How does a binder grip a surface where greasy side chains lie beside an exposed strand backbone, with charged residues around them? This site on a nucleotidyltransferase family protein from Carboxydothermus poses that problem for a nanobody.

Target sequence: MEDKNFILNKLLENKNLLKTYNVSKIGLFGSFVRNEASQTSDIDLLIDFDEPVTIFQFVELKNALEELFKRKVDLGTFDAIKPVIMENILREAIIIEGL

Starting nanobody: QVQLVESGGGLVQAGDSLRLSCAASGRTENPVLEGWFRQALGKEREFVAVIWWSINRIYYTDSVKGRFTISRDNAKNTVYLQMNSLKPEDTAVYYCARLLRDSGYYNVGDDENYYWGQGTQVTVSS

Predicted starting complex, target first:
């Protein structure tokens, strides 16, 4: 089973993909960080961009990440974090910066 | 090293207001995250209000939204928590904290990545 380290290493190995979409920061949270993921669990990611992106570019990034991981990706932005999930994020999220 | 000193706690009545201050000294580079956490007797520490500097956003826990306001005075390197309409449920030790940048990646939930103040007691009586 892929674990949080597999996901983090894949992201770090694919900085060129992230830079293509102007990603400045990425956060991993949810079942993979908690070691509760199953073979069917989605990967929960948050992203921030250096420059604004269109909805089409956002969808393209989501699709590229899903191809990278061969798994559904639940992709959100740091700007749109709902308060209900913020406590989980502050408890568990792993952040990659400097992209 | 960063040193954080909280002030402004005390005993008040329900409905009162208090303003907490957190002054930072030492190496005071802009943090990744800073804000206020609290711990009530017999409970786990929870976030109250945070500023996420790298995305310029402020988050509040649901129970304080609309009543508490976090703010910062950059010249004084001080963060504030204005607490209005206080309730007995707000009784806790309030801590300020800063998450400083580390190279690579970091776990937001790892207390070792944070600098913590010593805490200030807020007690709200009925």
């Amino acid at each position: 089973m892929e674990d949080k380290n597999f996901i983090l290493n894949k992201l770090l190995e694919n900085k060129n993909l992230l830079k293509t979409y102007n990603v400045s920061k990425i956060g991993l949270f949810g079942s993979f960080v908690r070691n509760e993921a199953s073979q069917t669990s989605d990967i929960d990611l948050l992203i921030d961009f250096d420059e604004p992106v269109t909805i089409f570019q956002f969808v393209e990034l989501k699709n590229a990440l899903e191809e990278l991981f061969k798994r559904k990706v639940d992709l959100g932005t740091f700007d749109a974090i709902k308060p209900v999930i913020m406590e989980n994020i502050l408890r568990e999220a792993i952040i990659i910066e400097g992209l | 090293q960063v040193q954080l000193v909280e002030s402004g706690g005390g005993l008040v009545q329900a409905g009162d207001s208090l303003r907490l201050s957190c002054a930072a000294s030492g190496r005071t580079e802009n943090p990744v995250l800073e804000g206020w956490f609290r711990q009530a007797l017999g409970k786990e520490r929870e976030f109250v209000a945070v500023i996420w500097w790298s995305i310029n956003r402020i988050y509040y826990t649901d129970s304080v939204k609309g009543r508490f306001t976090i703010s910062r005075d950059n010249a004084k390197n001080t963060v504030y928590l204005q607490m209005n309409s206080l309730k007995p449920e707000d009784t806790a030790v309030y801590y300020c904290a800063r998450l400083l940048r580390d190279s690579g990646y970091y776990n937001v939930g790892d207390d070792e990545n944070y600098y913590w103040g010593q805490g200030t007691q807020v007690t709200v009586s009925s």

All structures and changes in binding here are computed, not measured. Numbering is sequential along each chain and follows no antibody scheme.

At the start, the nanobody's framework and CDR2 cover the target helix bearing Met86 and Leu90, while CDR3 runs along the target strand around Ile95.

## Design 1

Should Y105I be avoided? No, it is predicted to boost binding, and it joins the running best. In CDR3, Tyr105 rests against target Leu12, Ile94 and Ile96. Isoleucine keeps Leu12 and Ile96, while binder Val108 loses its packing against target Ala93. Lost contacts do not explain a gain, though a compact aliphatic side chain may fit this patch more comfortably.

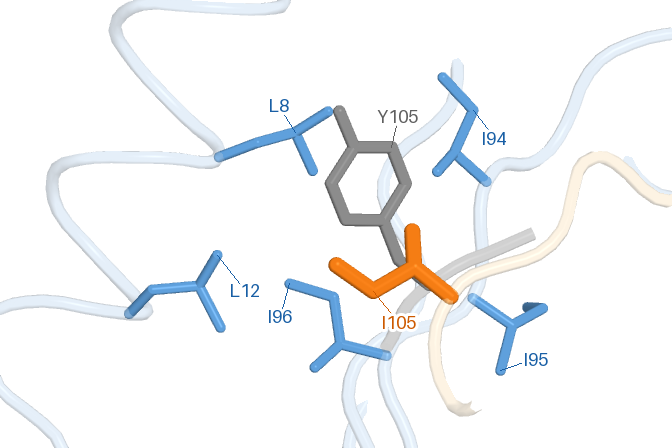
Y105I, with the old side chain gray, the new one orange, and target residues including Leu12, Ile94 and Ile96 blue. In every panel, a dashed line is a polar contact in that particular model; the text goes by what most predictions agree on, which may be fewer bonds.

## Design 2

Is the W52L variant a poorer binder than the running best? Yes, it is modelled as poorer. Trp52 in CDR2 spans target Phe78, Met86, Ile89 and Ile95, whereas leucine only grazes Met86, and other binder residues lose contacts too. Leucine is probably too small for this broad hydrophobic surface.

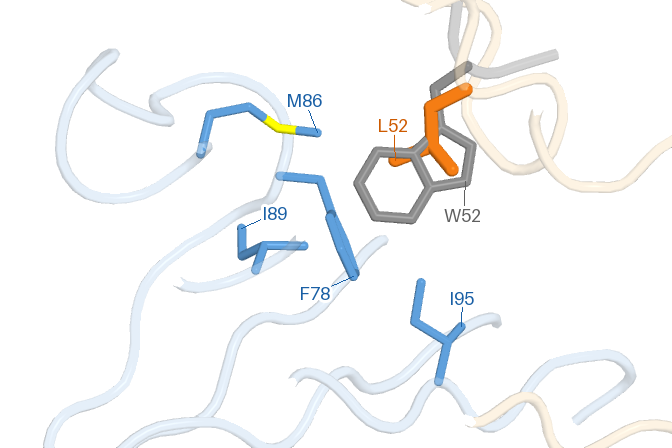
W52L beside target Phe78, Met86, Ile89 and Ile95.

## Design 3

Is Y59M worse at binding than the running best? Yes, by prediction. Tyr59 in CDR2 hydrogen-bonds to the backbone of target Phe78 and leans on Ile81 and Met86. Methionine reaches target Met86 and Leu90 but has no hydroxyl for that bond. Salt bridges to target Asp79 and Arg91 also disappear, which may add to the cost.

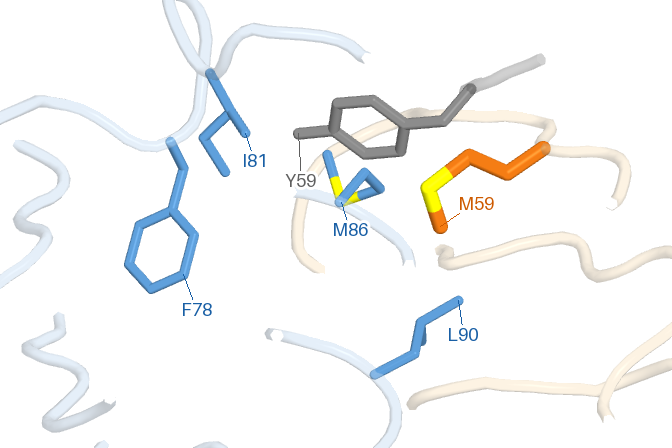
Y59M with target Phe78, Ile81, Met86 and Leu90.

## Design 4

Does G104D/V108T/G109A tend to improve or spoil binding? It is expected to spoil it badly. In the running best, CDR3 residues Gly104 and Val108 make backbone hydrogen bonds with target Glu97 and Ala93, and Gly109 skims the helix end. The variant cannot be placed reliably. An acid near target Glu97 could be unwelcome, but no single replacement can be blamed.

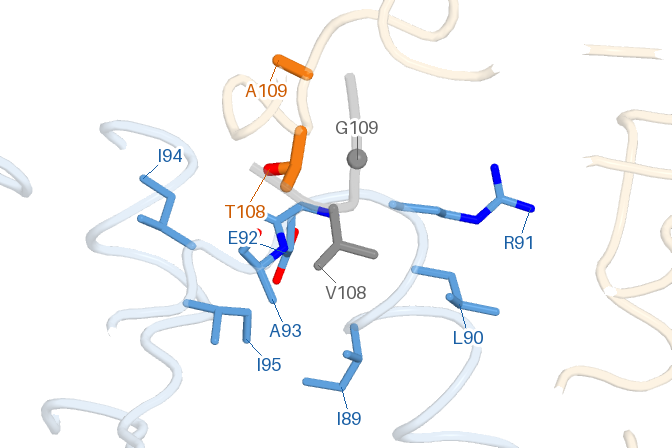
V108T/G109A laid onto the earlier pose, beside target Ile89 through Ile95.

## Design 5

Should Y106H be avoided? Yes, predicted binding drops sharply. Histidine preserves this CDR3 position's hydrogen bonds to target Ile95 and Glu97, but no longer presses against Ile95, and binder Ile105 parts from target Ile96. Hydrogen bonds alone seem insufficient here.

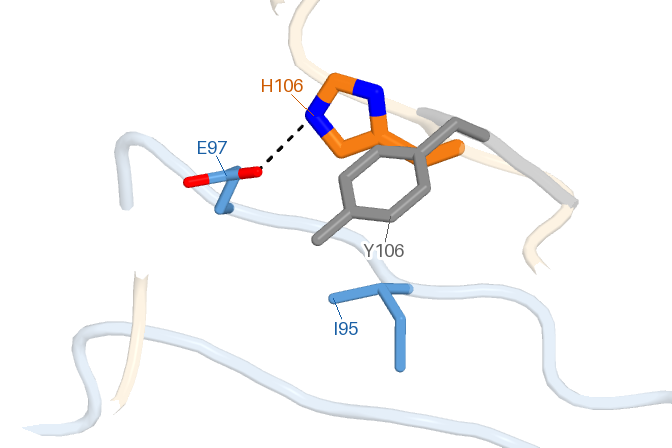
Y106H with target Ile95 and Glu97.

## Design 6

Is the I55F variant a poorer binder than the running best? No, it is computed to be better, and it is carried forward. Ile55 in CDR2 touches target Lys25 and Phe78. Phenylalanine keeps both and adds Asp48, although binder Trp52 gives up target Phe78. The larger ring plausibly covers this edge of the site more fully.

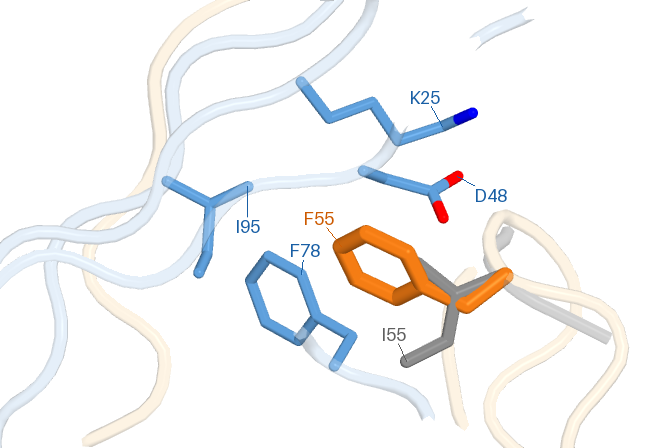
I55F among target Lys25, Asp48, Phe78 and Ile95.

## Design 7

Is V50S/I105F/G109F worse at binding than the running best? Yes, far worse in the prediction, with no dependable pose. Serine removes the nonpolar side chain that meets target Leu90, while the phenylalanines add bulk near target Leu12 and the helix end. Lost packing or crowding could be responsible.

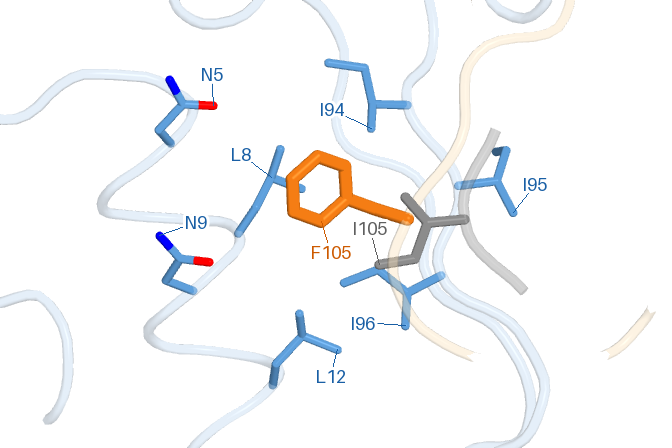
I105F near target Leu12, Ile94 and Ile96.

## Design 8

Does V108A improve or spoil binding? It is predicted to spoil it. Alanine retains the backbone hydrogen bond to target Ala93 but falls short of Leu90 and Ile95. Valine's branches apparently matter because they bridge the target's helix and strand.

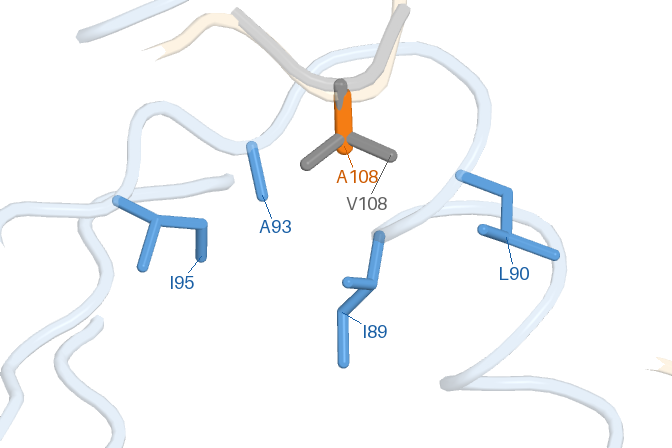
V108A with target Ile89, Leu90, Ala93 and Ile95.

## Design 9

Should R57K/G104F/I105F be avoided? Yes, modelled binding falls steeply. Binder Lys57 keeps arginine's salt bridge to target Asp79. Binder Phe104 gains contact with target Leu12 and Ile96, while its neighbour Phe105 loses Leu12. The adjacent rings may compete for one patch, but the contacts hardly explain so large a fall.

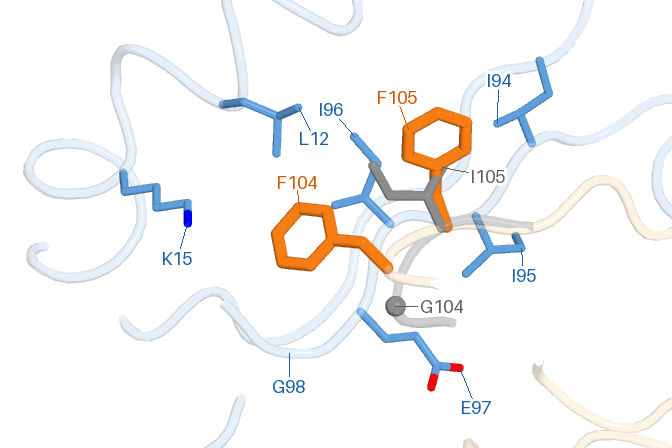
G104F/I105F near target Leu12, Ile96 and Glu97.

## Design 10

Is W52F/S54G/N107T a poorer binder than the running best? Yes, it is predicted to be much poorer. Binder Phe52 holds target Met86 but loses Ile89 and Ile95. Glycine drops binder Ser54's hydrogen bond to target Glu97, and threonine only brushes target Ile94, where binder Asn107 sits closely. Each loss may contribute.

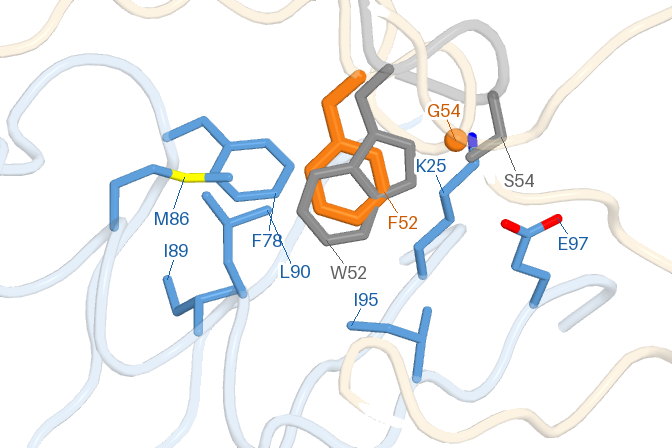
W52F/S54G with target Lys25, Met86, Ile89, Ile95 and Glu97.

## Design 11

Is Y106L worse at binding than the running best? Yes, it is computed to be far worse. The backbone bond to target Ile95 survives, but packing on Ile95 and the hydrogen bond to Glu97 vanish, and binder Ile105 leaves target Leu12 and Ile96. New contacts with target Ala93 do not compensate. Together with the histidine result, this suggests that tyrosine both covers Ile95 and helps seat its neighbour.

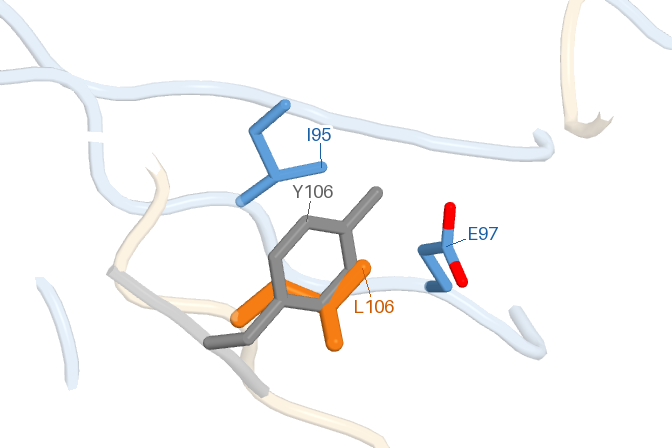
Y106L beside target Ile95 and Glu97.

## Design 12

Does V50F/W52V/F55W tend to help or harm binding? It is expected to harm it greatly. The pose shifts as binder Trp55 spreads across the target's hydrophobic patch, from Phe78 to Leu90. Binder Val52 makes only glancing contact and Phe50 nothing steady, while the salt bridge to target Asp79 and the hydrogen bond to target Phe78 are lost. In this combination, a tryptophan elsewhere in CDR2 seems no substitute for Trp52.

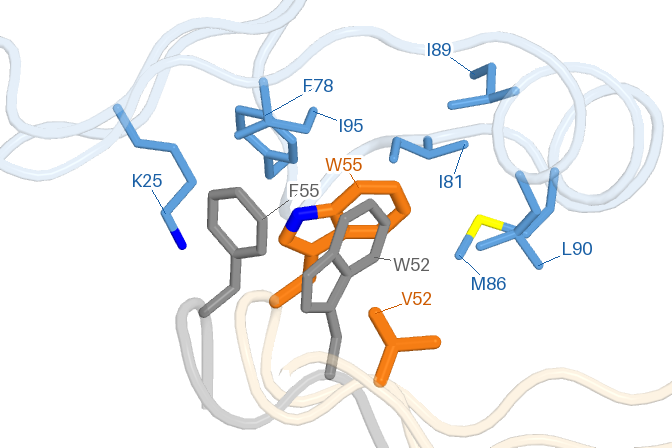
W52V/F55W with target Phe78, Ile81, Met86, Ile89 and Leu90.

## Design 13

Should I105P/Y106Q/G109A be avoided? Yes, predicted binding drops heavily, and no trustworthy pose emerges. Proline may distort the CDR3 stretch that follows target Ile95 to Glu97, and glutamine lacks tyrosine's ring. Their effects cannot be separated from alanine's.

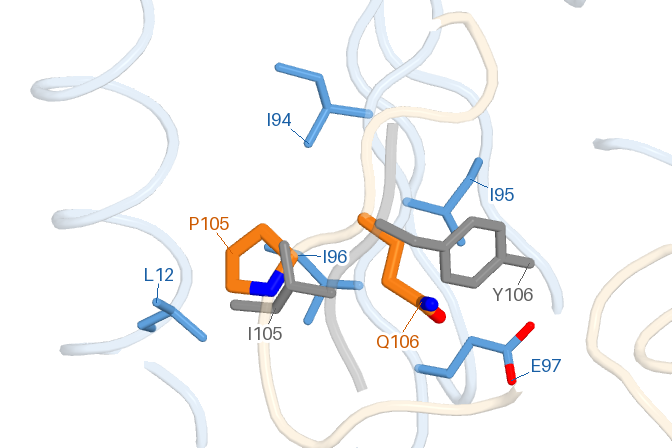
I105P/Y106Q near target Leu12 and Ile94 through Glu97.

## Design 14

Is S54K/Y59R/Y106F a poorer binder than the running best? Yes, much poorer as modelled, and its placement is uncertain. All three replacements remove hydroxyls, from residues that hydrogen-bond to target Glu97 or Phe78, and two add long cationic side chains. Whether phenylalanine alone would serve at binder position 106 remains open.

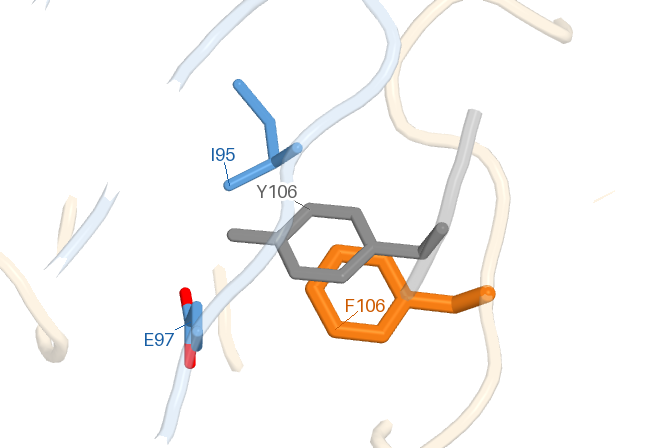
Y106F laid onto the earlier pose, with target Ile95 and Glu97.

## Design 15

Is V32K/L100Y/G104P worse at binding than the running best? No, it is predicted to be better, and all three replacements are kept. In CDR1, Val32 scarcely reaches target Glu97, whereas lysine forms a salt bridge with it. Binder Pro104 retains glycine's backbone bond to the same residue and may stiffen CDR3. Binder position 100 has no steady target contact before or after. The salt bridge is a plausible cause, but it is not tested alone.

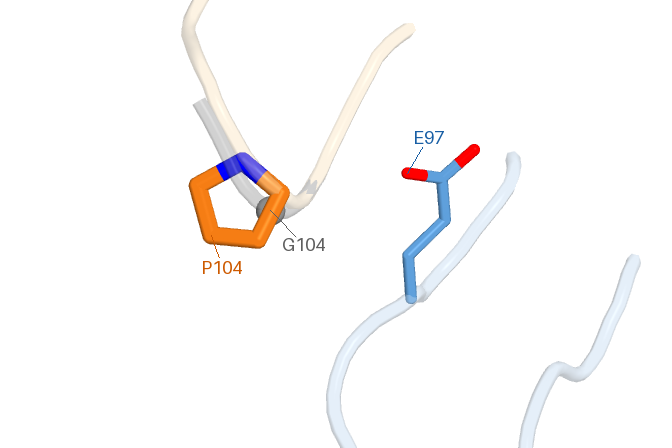
G104P beside target Glu97.

## Design 16

Does Y114K improve or spoil binding? It is computed to spoil it severely, leaving no reliable pose. Tyr114 in CDR3 only grazes target Leu90, so direct contacts do not explain this. The ring may instead support the loop's shape.

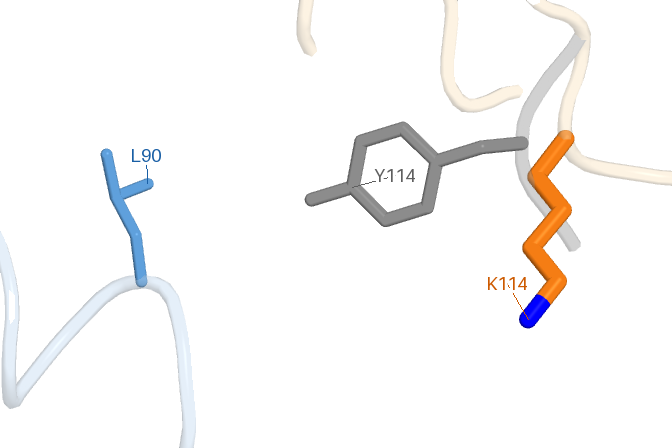
Y114K laid onto the earlier pose, near target Leu90.

## What this target wants

The overall best is design 15, which carries V32K/I55F/L100Y/G104P/Y105I. It is predicted to bind far better than the start, with a confidently modelled interface.

Final sequence: QVQLVESGGGLVQAGDSLRLSCAASGRTENPKLEGWFRQALGKEREFVAVIWWSFNRIYYTDSVKGRFTISRDNAKNTVYLQMNSLKPEDTAVYYCARLYRDSPIYNVGDDENYYWGQGTQVTVSS

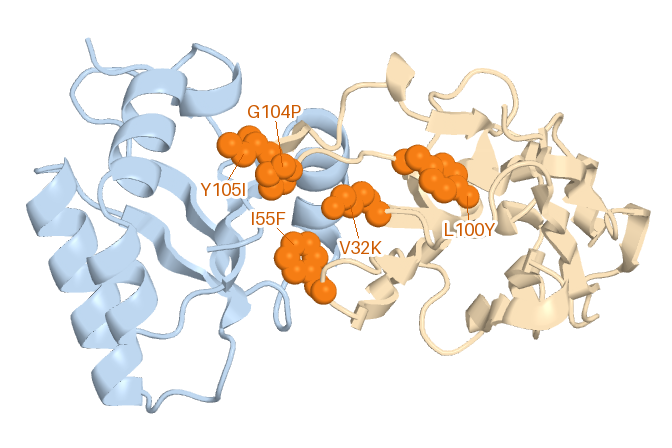
The final complex, with the target pale blue, the binder pale orange, and side chains that differ from the start as orange spheres.

The predictions favor broad aromatic cover from CDR2: Trp52 over target Met86, Ile89 and Ile95, Phe55 against target Phe78, and Tyr59 combining packing with a hydrogen bond. Along the target strand, they favor CDR3 backbone pairing supported by well-fitted side chains, namely aliphatic Ile105, aromatic Tyr106 and branched Val108. At the margins, the best design pairs binder Lys32 and Ser54 with target Glu97, and binder Arg57 with target Asp79, though none of these is tested alone.

The predictions argue against shrinking binder positions 52 or 108, and against trading the tyrosines at 59, 106 or 114 for the side chains tried singly there. Replacing binder Gly109 fares badly too, but is tried only alongside other replacements. Keeping a backbone hydrogen bond appears not to be enough when the hydrophobic packing beside it is lost.